A nanobody against a Parasutterella phage baseplate plug protein

The target is a phage baseplate plug family protein from Parasutterella, possibly a single domain of it: MKTYEIPLNSFAEEFNVEIQGVNYLLRTKWNEPLQEWTLDIGRSENDWLIRNLALVAGENLLQQYEHLKLGFGLIVVTDGDEKADPTETNLGTDSHLIVVTND

The starting binder is a nanobody, numbered sequentially along its chain: EVQLVESGGGLVQAGGSLRLSCAASGSLSSFNTVGWYRQAPGKQRVVVASIIGEEFLMYSNSVKGRFTISRDNAKNTVYLQMNSLKPEDTAVYYCWLKKIMGPGYWGQGTQVTVSS

Predicted structure:
């Protein structure tokens, strides 16, 4: 089991990341009404697999998506209080998005 | 305490190529992420390309297929090969290194200007 950090920032962004040889398109957004960061995961702009996944600390964010057979997990860990969710300003600095693989 | 020196920027005609370099004063292997961001005038700094954990590649959608990130651990240098350049690629390009669950470090930037 290996862990990696996907480097995020406290602003909306969109990028491709290759995980275990498979390309994914990731997009982060701050949801002002709900006061949370969300993540969209797709294979392209025309093939979104997961939308508006809340970036919250604690459990594997992809637990309910095992039917997609992505082969990795995502967790959020926050410095100082691992149960704290990211704030509008600490995503990528104090709150970290971690990929868990079974290599 | 980690110093980053970017080079290779300049003025180039659309359709041309440039290769950016970022020399680090410390070992690149101590960082989870090595990569490049860019900031166009009046816009936010956004990701261009990164290498995560020495094996995962990350590219913004707008540069995928045209830009290639690479690294030379012996020289502690990160490269960005930029092909098929477009005027919208005009920006200051920043080298960026980040430790897993730790701080990130920015270079001072190198200007890339693509004329039509």
């Amino acid at each position: 089991m290996k862990t990696y950090e996907i480097p995020l920032n406290s602003f909306a962004e969109e990028f491709n990341v290759e995980i275990q040889g498979v390309n994914y398109l990731l997009r982060t957004k701050w949801n002002e009404p709900l006061q949370e960061w969300t993540l969209d995961i797709g294979r392209s702009e025309n093939d979104w697999l997961i939308r508006n996944l809340a970036l919250v600390a604690g459990e594997n964010l992809l637990q309910q998506y095992e039917h997609l057979k992505l082969g990795f997990g995502l967790i959020v860990v926050t410095d100082g209080d691992e149960k704290a969710d990211p704030t509008e300003t600490n995503l990528g600095t104090d709150s970290h998005l971690i990929v868990v693989t079974n290599d | 305490e980690v110093q980053l020196v970017e080079s290779g920027g300049g003025l180039v005609q659309a359709g041309g190529s440039l290769r950016l370099s970022c020399a680090a004063s410390g070992s690149l292997s101590s960082f989870n992420t090595v990569g490049w961001y860019r900031q166009a005038p009046g816009k936010q700094r956004v990701v261009v390309a990164s290498i995560i954990g020495e094996e995962f590649l990350m590219y913004s959608n707008s540069v995928k297929g045209r830009f290639t990130i690479s690294r030379d651990n012996a020289k502690n240098t990160v490269y960005l090969q930029m092909n098929s350049l477009k005027p919208e690629d005009t920006a200051v390009y920043y080298c960026w290194l980040k430790k897993i669950m730790g701080p990130g470090y920015w270079g001072q930037g190198t200007q890339v200007t693509v004329s039509s």

All structures and binding outcomes described here are computed predictions rather than measurements.

The first mutant carries Ile100Arg in the binder's CDR3, and its predicted binding drops sharply. Isoleucine rests against the target's Tyr4, whereas with arginine the complex cannot be modelled reliably. A long, charged side chain probably suits this spot less than a nonpolar one. The starting sequence remains the working design, the one on which each new mutant is built and judged.

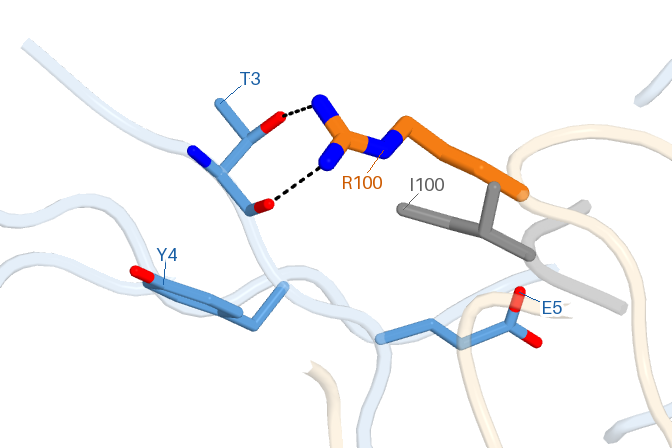
Ile100Arg near the target's Thr3, Tyr4 and Glu5, with the old side chain gray, the new one orange and target residues blue. These views use one predicted model apiece and draw its polar contacts as dashes; the discussion ignores those that don't recur across predictions.

Asn32Val, in CDR1, is predicted to be strongly unfavorable. Asparagine forms a hydrogen bond with the backbone of the target's Glu5. Valine has no polar group to take over that role, which may be why the mutant finds no dependable docking position.

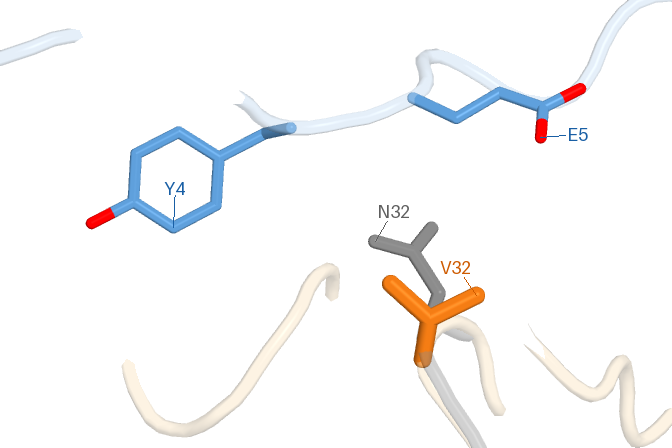
Asn32Val laid onto the earlier design's pose, near the target's Tyr4 and Glu5.

With Gly102Phe in CDR3, the target is expected to find the binder a looser partner. The glycine makes no lasting contact, yet replacing it leaves the placement of the binder uncertain. Contacts do not explain this; the loop may need glycine's flexibility or small size.

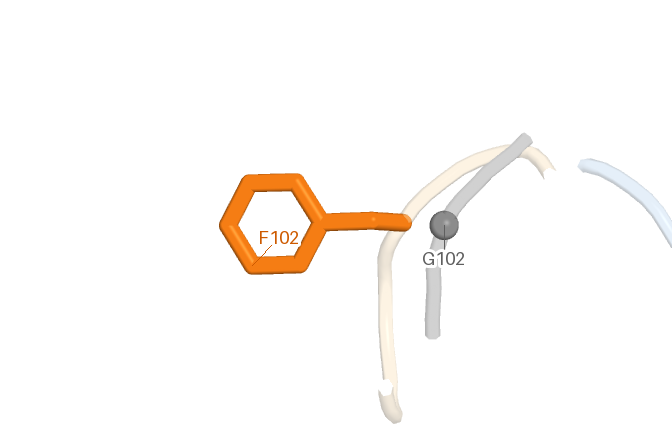
Gly102Phe, with no target residue close enough to be drawn.

Given Met101Gln, also in CDR3, predicted binding stays about level. Methionine lies against the target's Val77, His96 and Ile98, while its backbone hydrogen-bonds to Glu5. Glutamine, similar in length, keeps all of this except the Ile98 contact, so some polarity seems tolerable. The working design retains methionine.

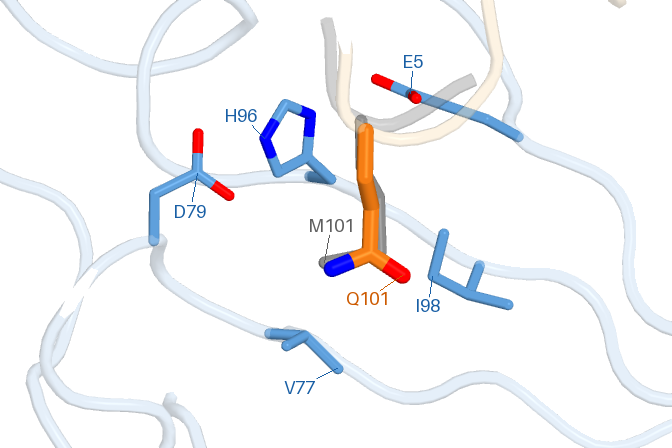
Met101Gln among the target's Glu5, Val77, His96 and Ile98.

Asn32Gly is unfavorable in the prediction. Removing the side chain removes the group that bonds to the target's Glu5 backbone, and the binding arrangement becomes doubtful. Since valine also fares poorly, the likely need at this position is asparagine's polar amide.

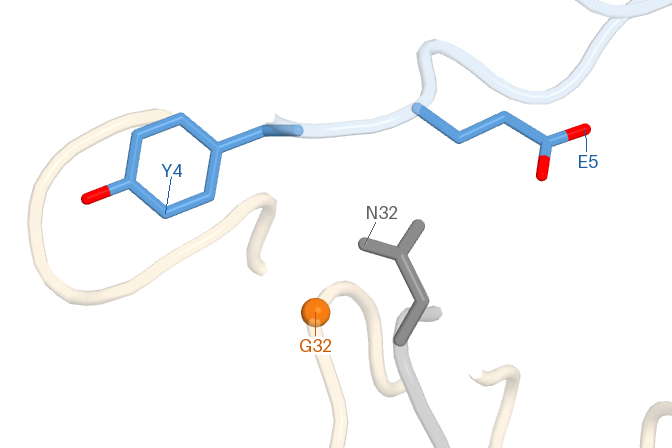
Asn32Gly near the target's Tyr4 and Glu5.

If Met101Thr is introduced, the modelled binder becomes a much looser partner, with no well-defined position on the target. Threonine is short and branches next to the backbone. Because glutamine is tolerated, the probable fault is shape: reaching the target's Val77 and His96 seems to take a longer, flexible chain.

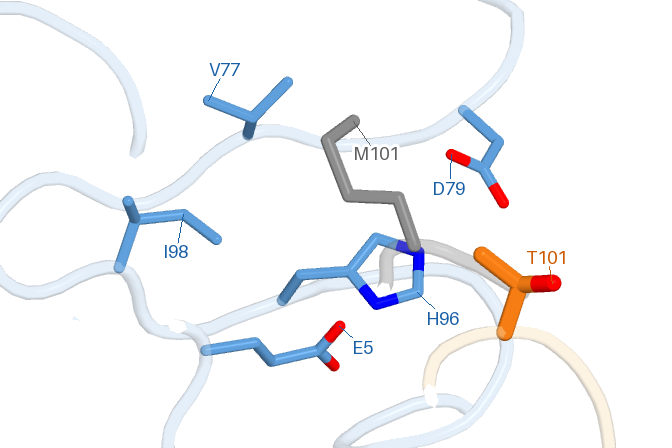
Met101Thr near the target's Glu5, Val77, His96 and Ile98.

Predicted binding rises with Tyr59Trp in CDR2. Tyrosine contributes a backbone-to-backbone hydrogen bond with the target's Asn16. Tryptophan preserves it and also lays its larger ring system against Asn16, Glu18 and Asn23. The binder's Lys64 loses its contact with Asn16 and its hydrogen bond to Asn23, but the broad indole face apparently more than compensates, even on polar residues. This mutant becomes the working design.

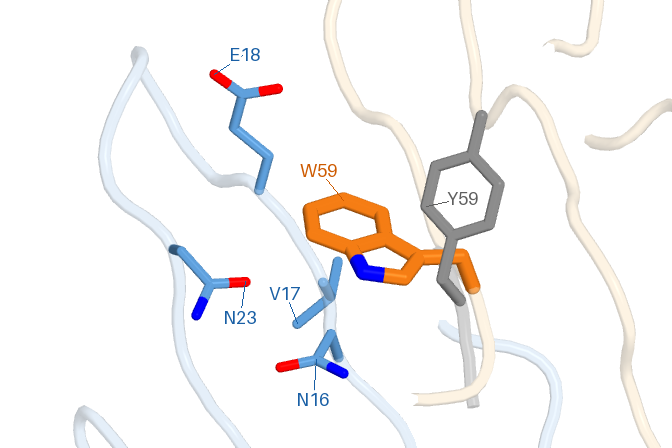
Tyr59Trp beside the target's Asn16, Val17, Glu18 and Asn23.

Ile100Met has little predicted effect. Methionine keeps the contact that isoleucine makes with the target's Tyr4 and also touches Thr3 and Glu5. Another nonpolar side chain seems acceptable here, but the wider reach brings no clear benefit, and isoleucine stays.

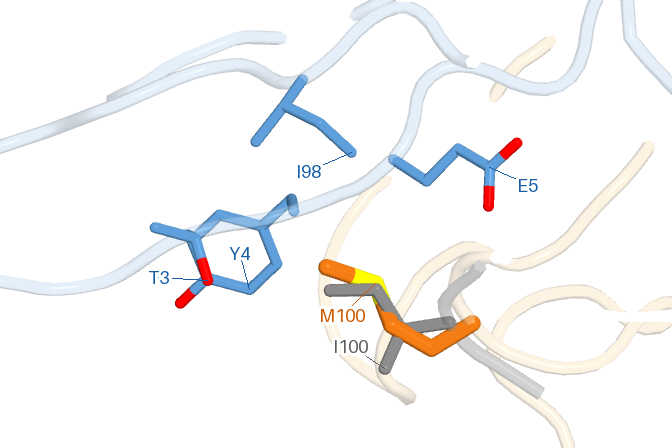
Ile100Met beside the target's Thr3, Tyr4 and Glu5.

With Phe56Met in CDR2, the target is expected to gain a tighter partner. Both side chains nestle against the target's Tyr4 and Ile19, and the binder's Glu55 actually loses its hydrogen bond to Tyr4. The contacts therefore do not account for the improvement, though a flexible chain may fit this hydrophobic patch more comfortably than a rigid ring. Met56 joins Trp59 in the working design.

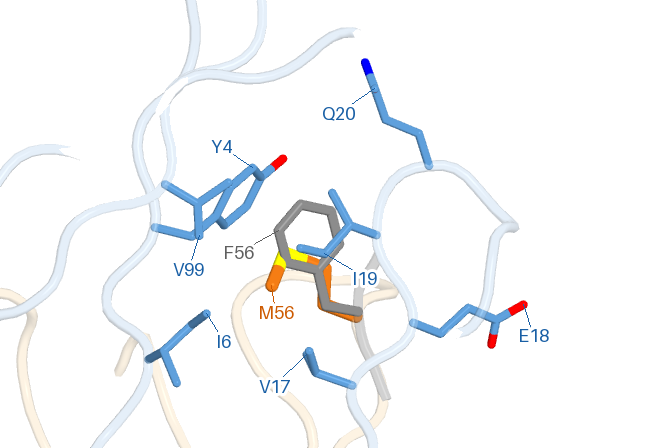
Phe56Met among the target's Tyr4, Ile6, Val17, Ile19 and Val99.

Computed binding falls steeply with Lys98Asn in CDR3. Lysine forms a salt bridge with the target's Glu5, which the shorter, neutral asparagine only grazes. The binder's Met101 also slips off the target's Ile98. The lost charge pairing is the likelier cause, since Met101Gln gives up that same Ile98 contact at little cost.

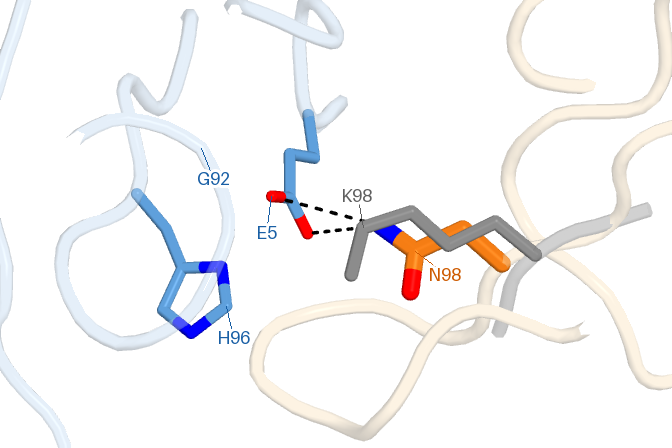
Lys98Asn near the target's Glu5, Gly92 and His96.

Ile100Leu is predicted to be roughly neutral. Isoleucine, which in the working design touches the target's Thr3 and Tyr4, gives way to a leucine resting on Glu5. Elsewhere the binder's Thr33 meets Pro7 and its Tyr37 hydrogen-bonds to Asn9, while its Ile52 leaves Tyr4. These shifts appear to balance, and the swap is not kept.

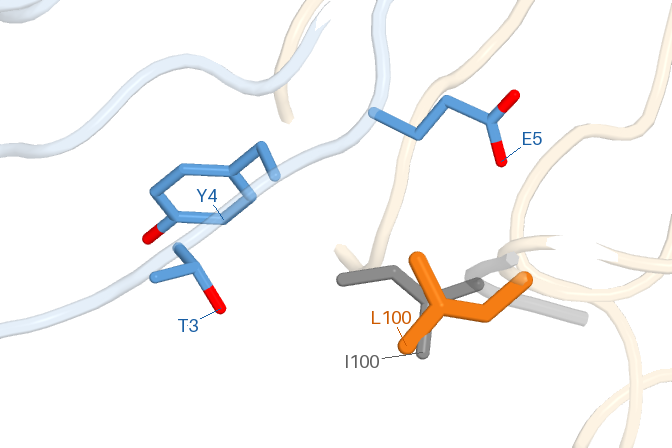
Ile100Leu beside the target's Thr3, Tyr4 and Glu5.

Engineering Met58Leu into CDR2 gives a looser predicted partner. Leucine touches the target's Pro7 and Phe15 just as methionine does, but the surrounding interface changes. The binder's Thr33, Tyr37 and Val47 gain contact with Pro7, Asn9 and Phe15, respectively, while its Ile52, Met56 and Ile100 lose Tyr4, Ile19 and Thr3. The branched side chain may seat the binder less well.

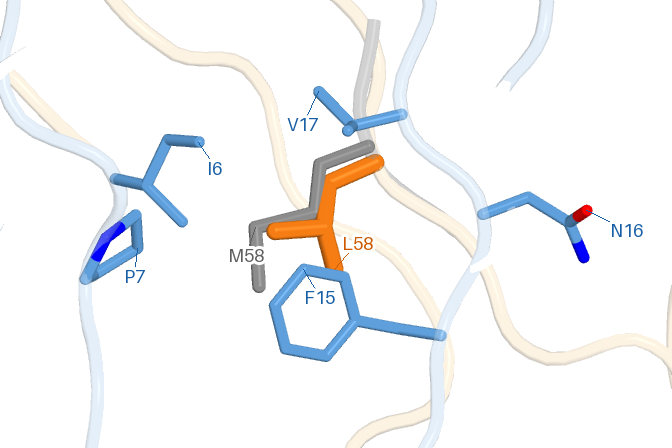
Met58Leu beside the target's Ile6, Pro7 and Phe15.

Given Met58Phe, predicted binding drops by a wide margin. The ring keeps methionine's contacts with the target's Pro7 and Phe15 and adds Val17. However, the binder's Met56 loses Ile19, and its Ile100 loses Thr3 and Tyr4. Together with the leucine result, this suggests a snug site where a branched or bulky side chain pushes other parts of the interface apart.

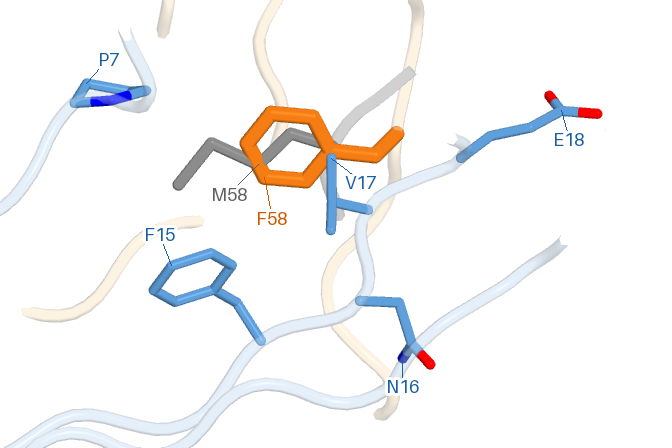
Met58Phe beside the target's Pro7, Phe15 and Val17.

Ile100Asn is computed to be unfavorable. Isoleucine's contacts with the target's Thr3 and Tyr4 disappear, and asparagine merely brushes Glu5. With methionine and leucine tolerated but arginine and asparagine penalized, the position appears to prefer nonpolar character over any one shape.

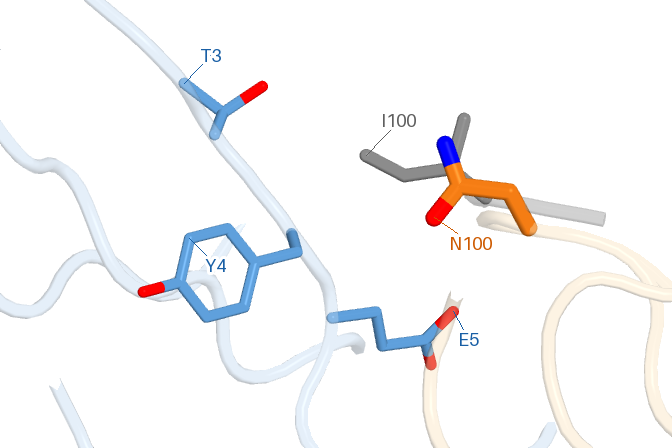
Ile100Asn near the target's Thr3, Tyr4 and Glu5.

If Gly53Phe is built into CDR2, the target is predicted to hold the binder more loosely. Glycine scarcely reaches the target's Tyr4, whereas phenylalanine sits against it, and the binder's Glu55 now both touches and hydrogen-bonds to that tyrosine. These gains leave the decline unexplained. One possibility is that the loop needs a backbone geometry that glycine adopts most easily.

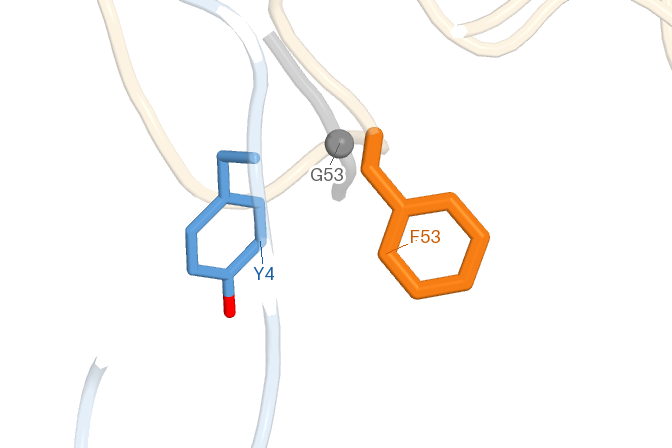
Gly53Phe beside the target's Tyr4.

Modelled binding drops heavily with Thr33Arg in CDR1. Threonine makes only glancing contact with the target's Glu5 and Pro7, and the arginine mutant yields no trustworthy complex. Although a positive charge might seem a natural match for Glu5, there is probably too little room for so large a side chain.

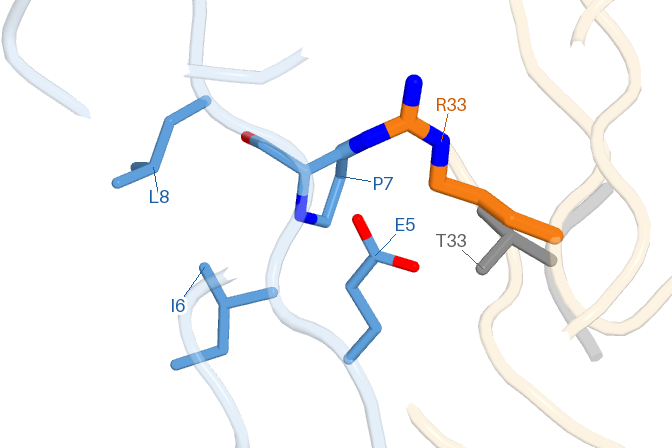
Thr33Arg near the target's Glu5, Ile6, Pro7 and Leu8.

Ile52His, in CDR2, is highly unfavorable by prediction. Isoleucine fits against the target's Tyr4 and Pro7, while histidine only skims Tyr4 and Glu5. The binder's Met56 and Ile100 also lose Ile19 and Thr3, and new contacts from its Tyr37, Val47 and Trp59 to Asn9, Phe15 and Asn16 do not make up the difference. A flat, polar ring seems a poor substitute for aliphatic packing here.

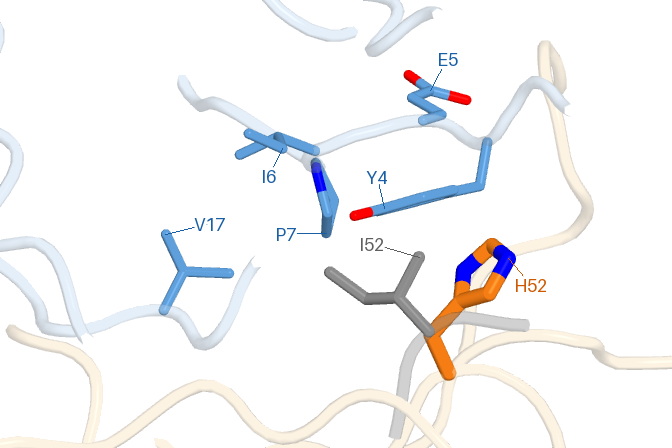
Ile52His near the target's Tyr4, Glu5 and Pro7.

With Glu55Asp in CDR2, the binder is expected to be a tighter partner. Glutamate has no stable contact in the working design, but aspartate, one methylene shorter, hydrogen-bonds to the target's Tyr4. The binder's Glu54 also gains a salt bridge to Lys2, and its Met56 reaches Ile6 and Val99. The shorter side chain plausibly lets this whole stretch of loop settle against the target. The swap is kept.

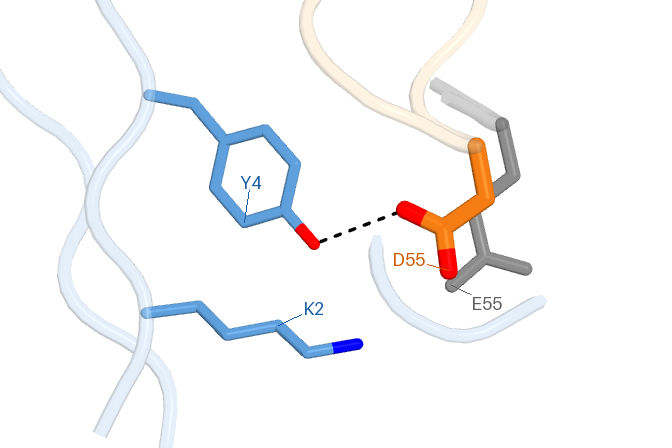
Glu55Asp near the target's Lys2 and Tyr4.

The best design overall combines Tyr59Trp, Phe56Met and Glu55Asp. It is predicted to bind far better than the starting nanobody, and its interface is modelled with confidence. Its sequence is: EVQLVESGGGLVQAGGSLRLSCAASGSLSSFNTVGWYRQAPGKQRVVVASIIGEDMLMWSNSVKGRFTISRDNAKNTVYLQMNSLKPEDTAVYYCWLKKIMGPGYWGQGTQVTVSS

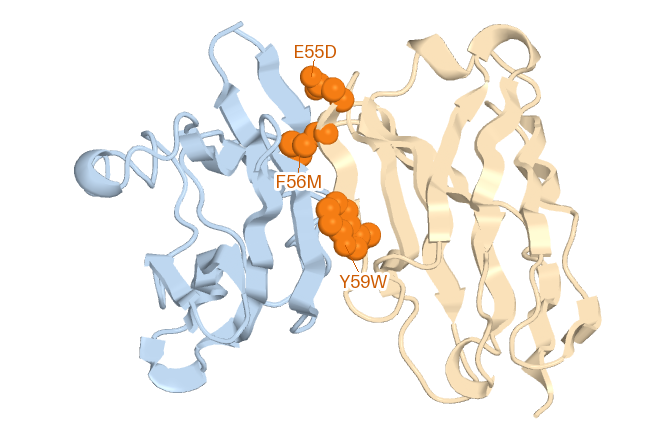
The final complex, with the target pale blue, the binder pale orange and the side chains changed by Glu55Asp, Phe56Met and Tyr59Trp as orange spheres.

For this target, the predictions favor a CDR2 that pairs with an exposed strand and covers the hydrophobic surface beside it. The backbones of the binder's Leu57 and Trp59 bond to the target's Glu18 and Asn16, with a broad aromatic side chain preferred at 59. Aliphatic Ile52 and flexible methionines at 56 and 58 cover the target's Tyr4, Ile6, Pro7, Phe15 and Ile19. A short acid at binder position 55 suits Tyr4, while the neighboring Glu54 pairs with Lys2.

Around the target's Glu5, the predictions favor keeping the binder's positively charged Lys98 and polar Asn32, a nonpolar residue at 100, and a long, unbranched one at 101 to reach the target's Val77 and His96. They argue against bulky replacements for the binder's Thr33, Gly53 and Gly102, against polar residues at 52 and 100, and against branching or rings at 58. Added contacts alone are no guide to predicted affinity, particularly when a swap loosens the fit elsewhere.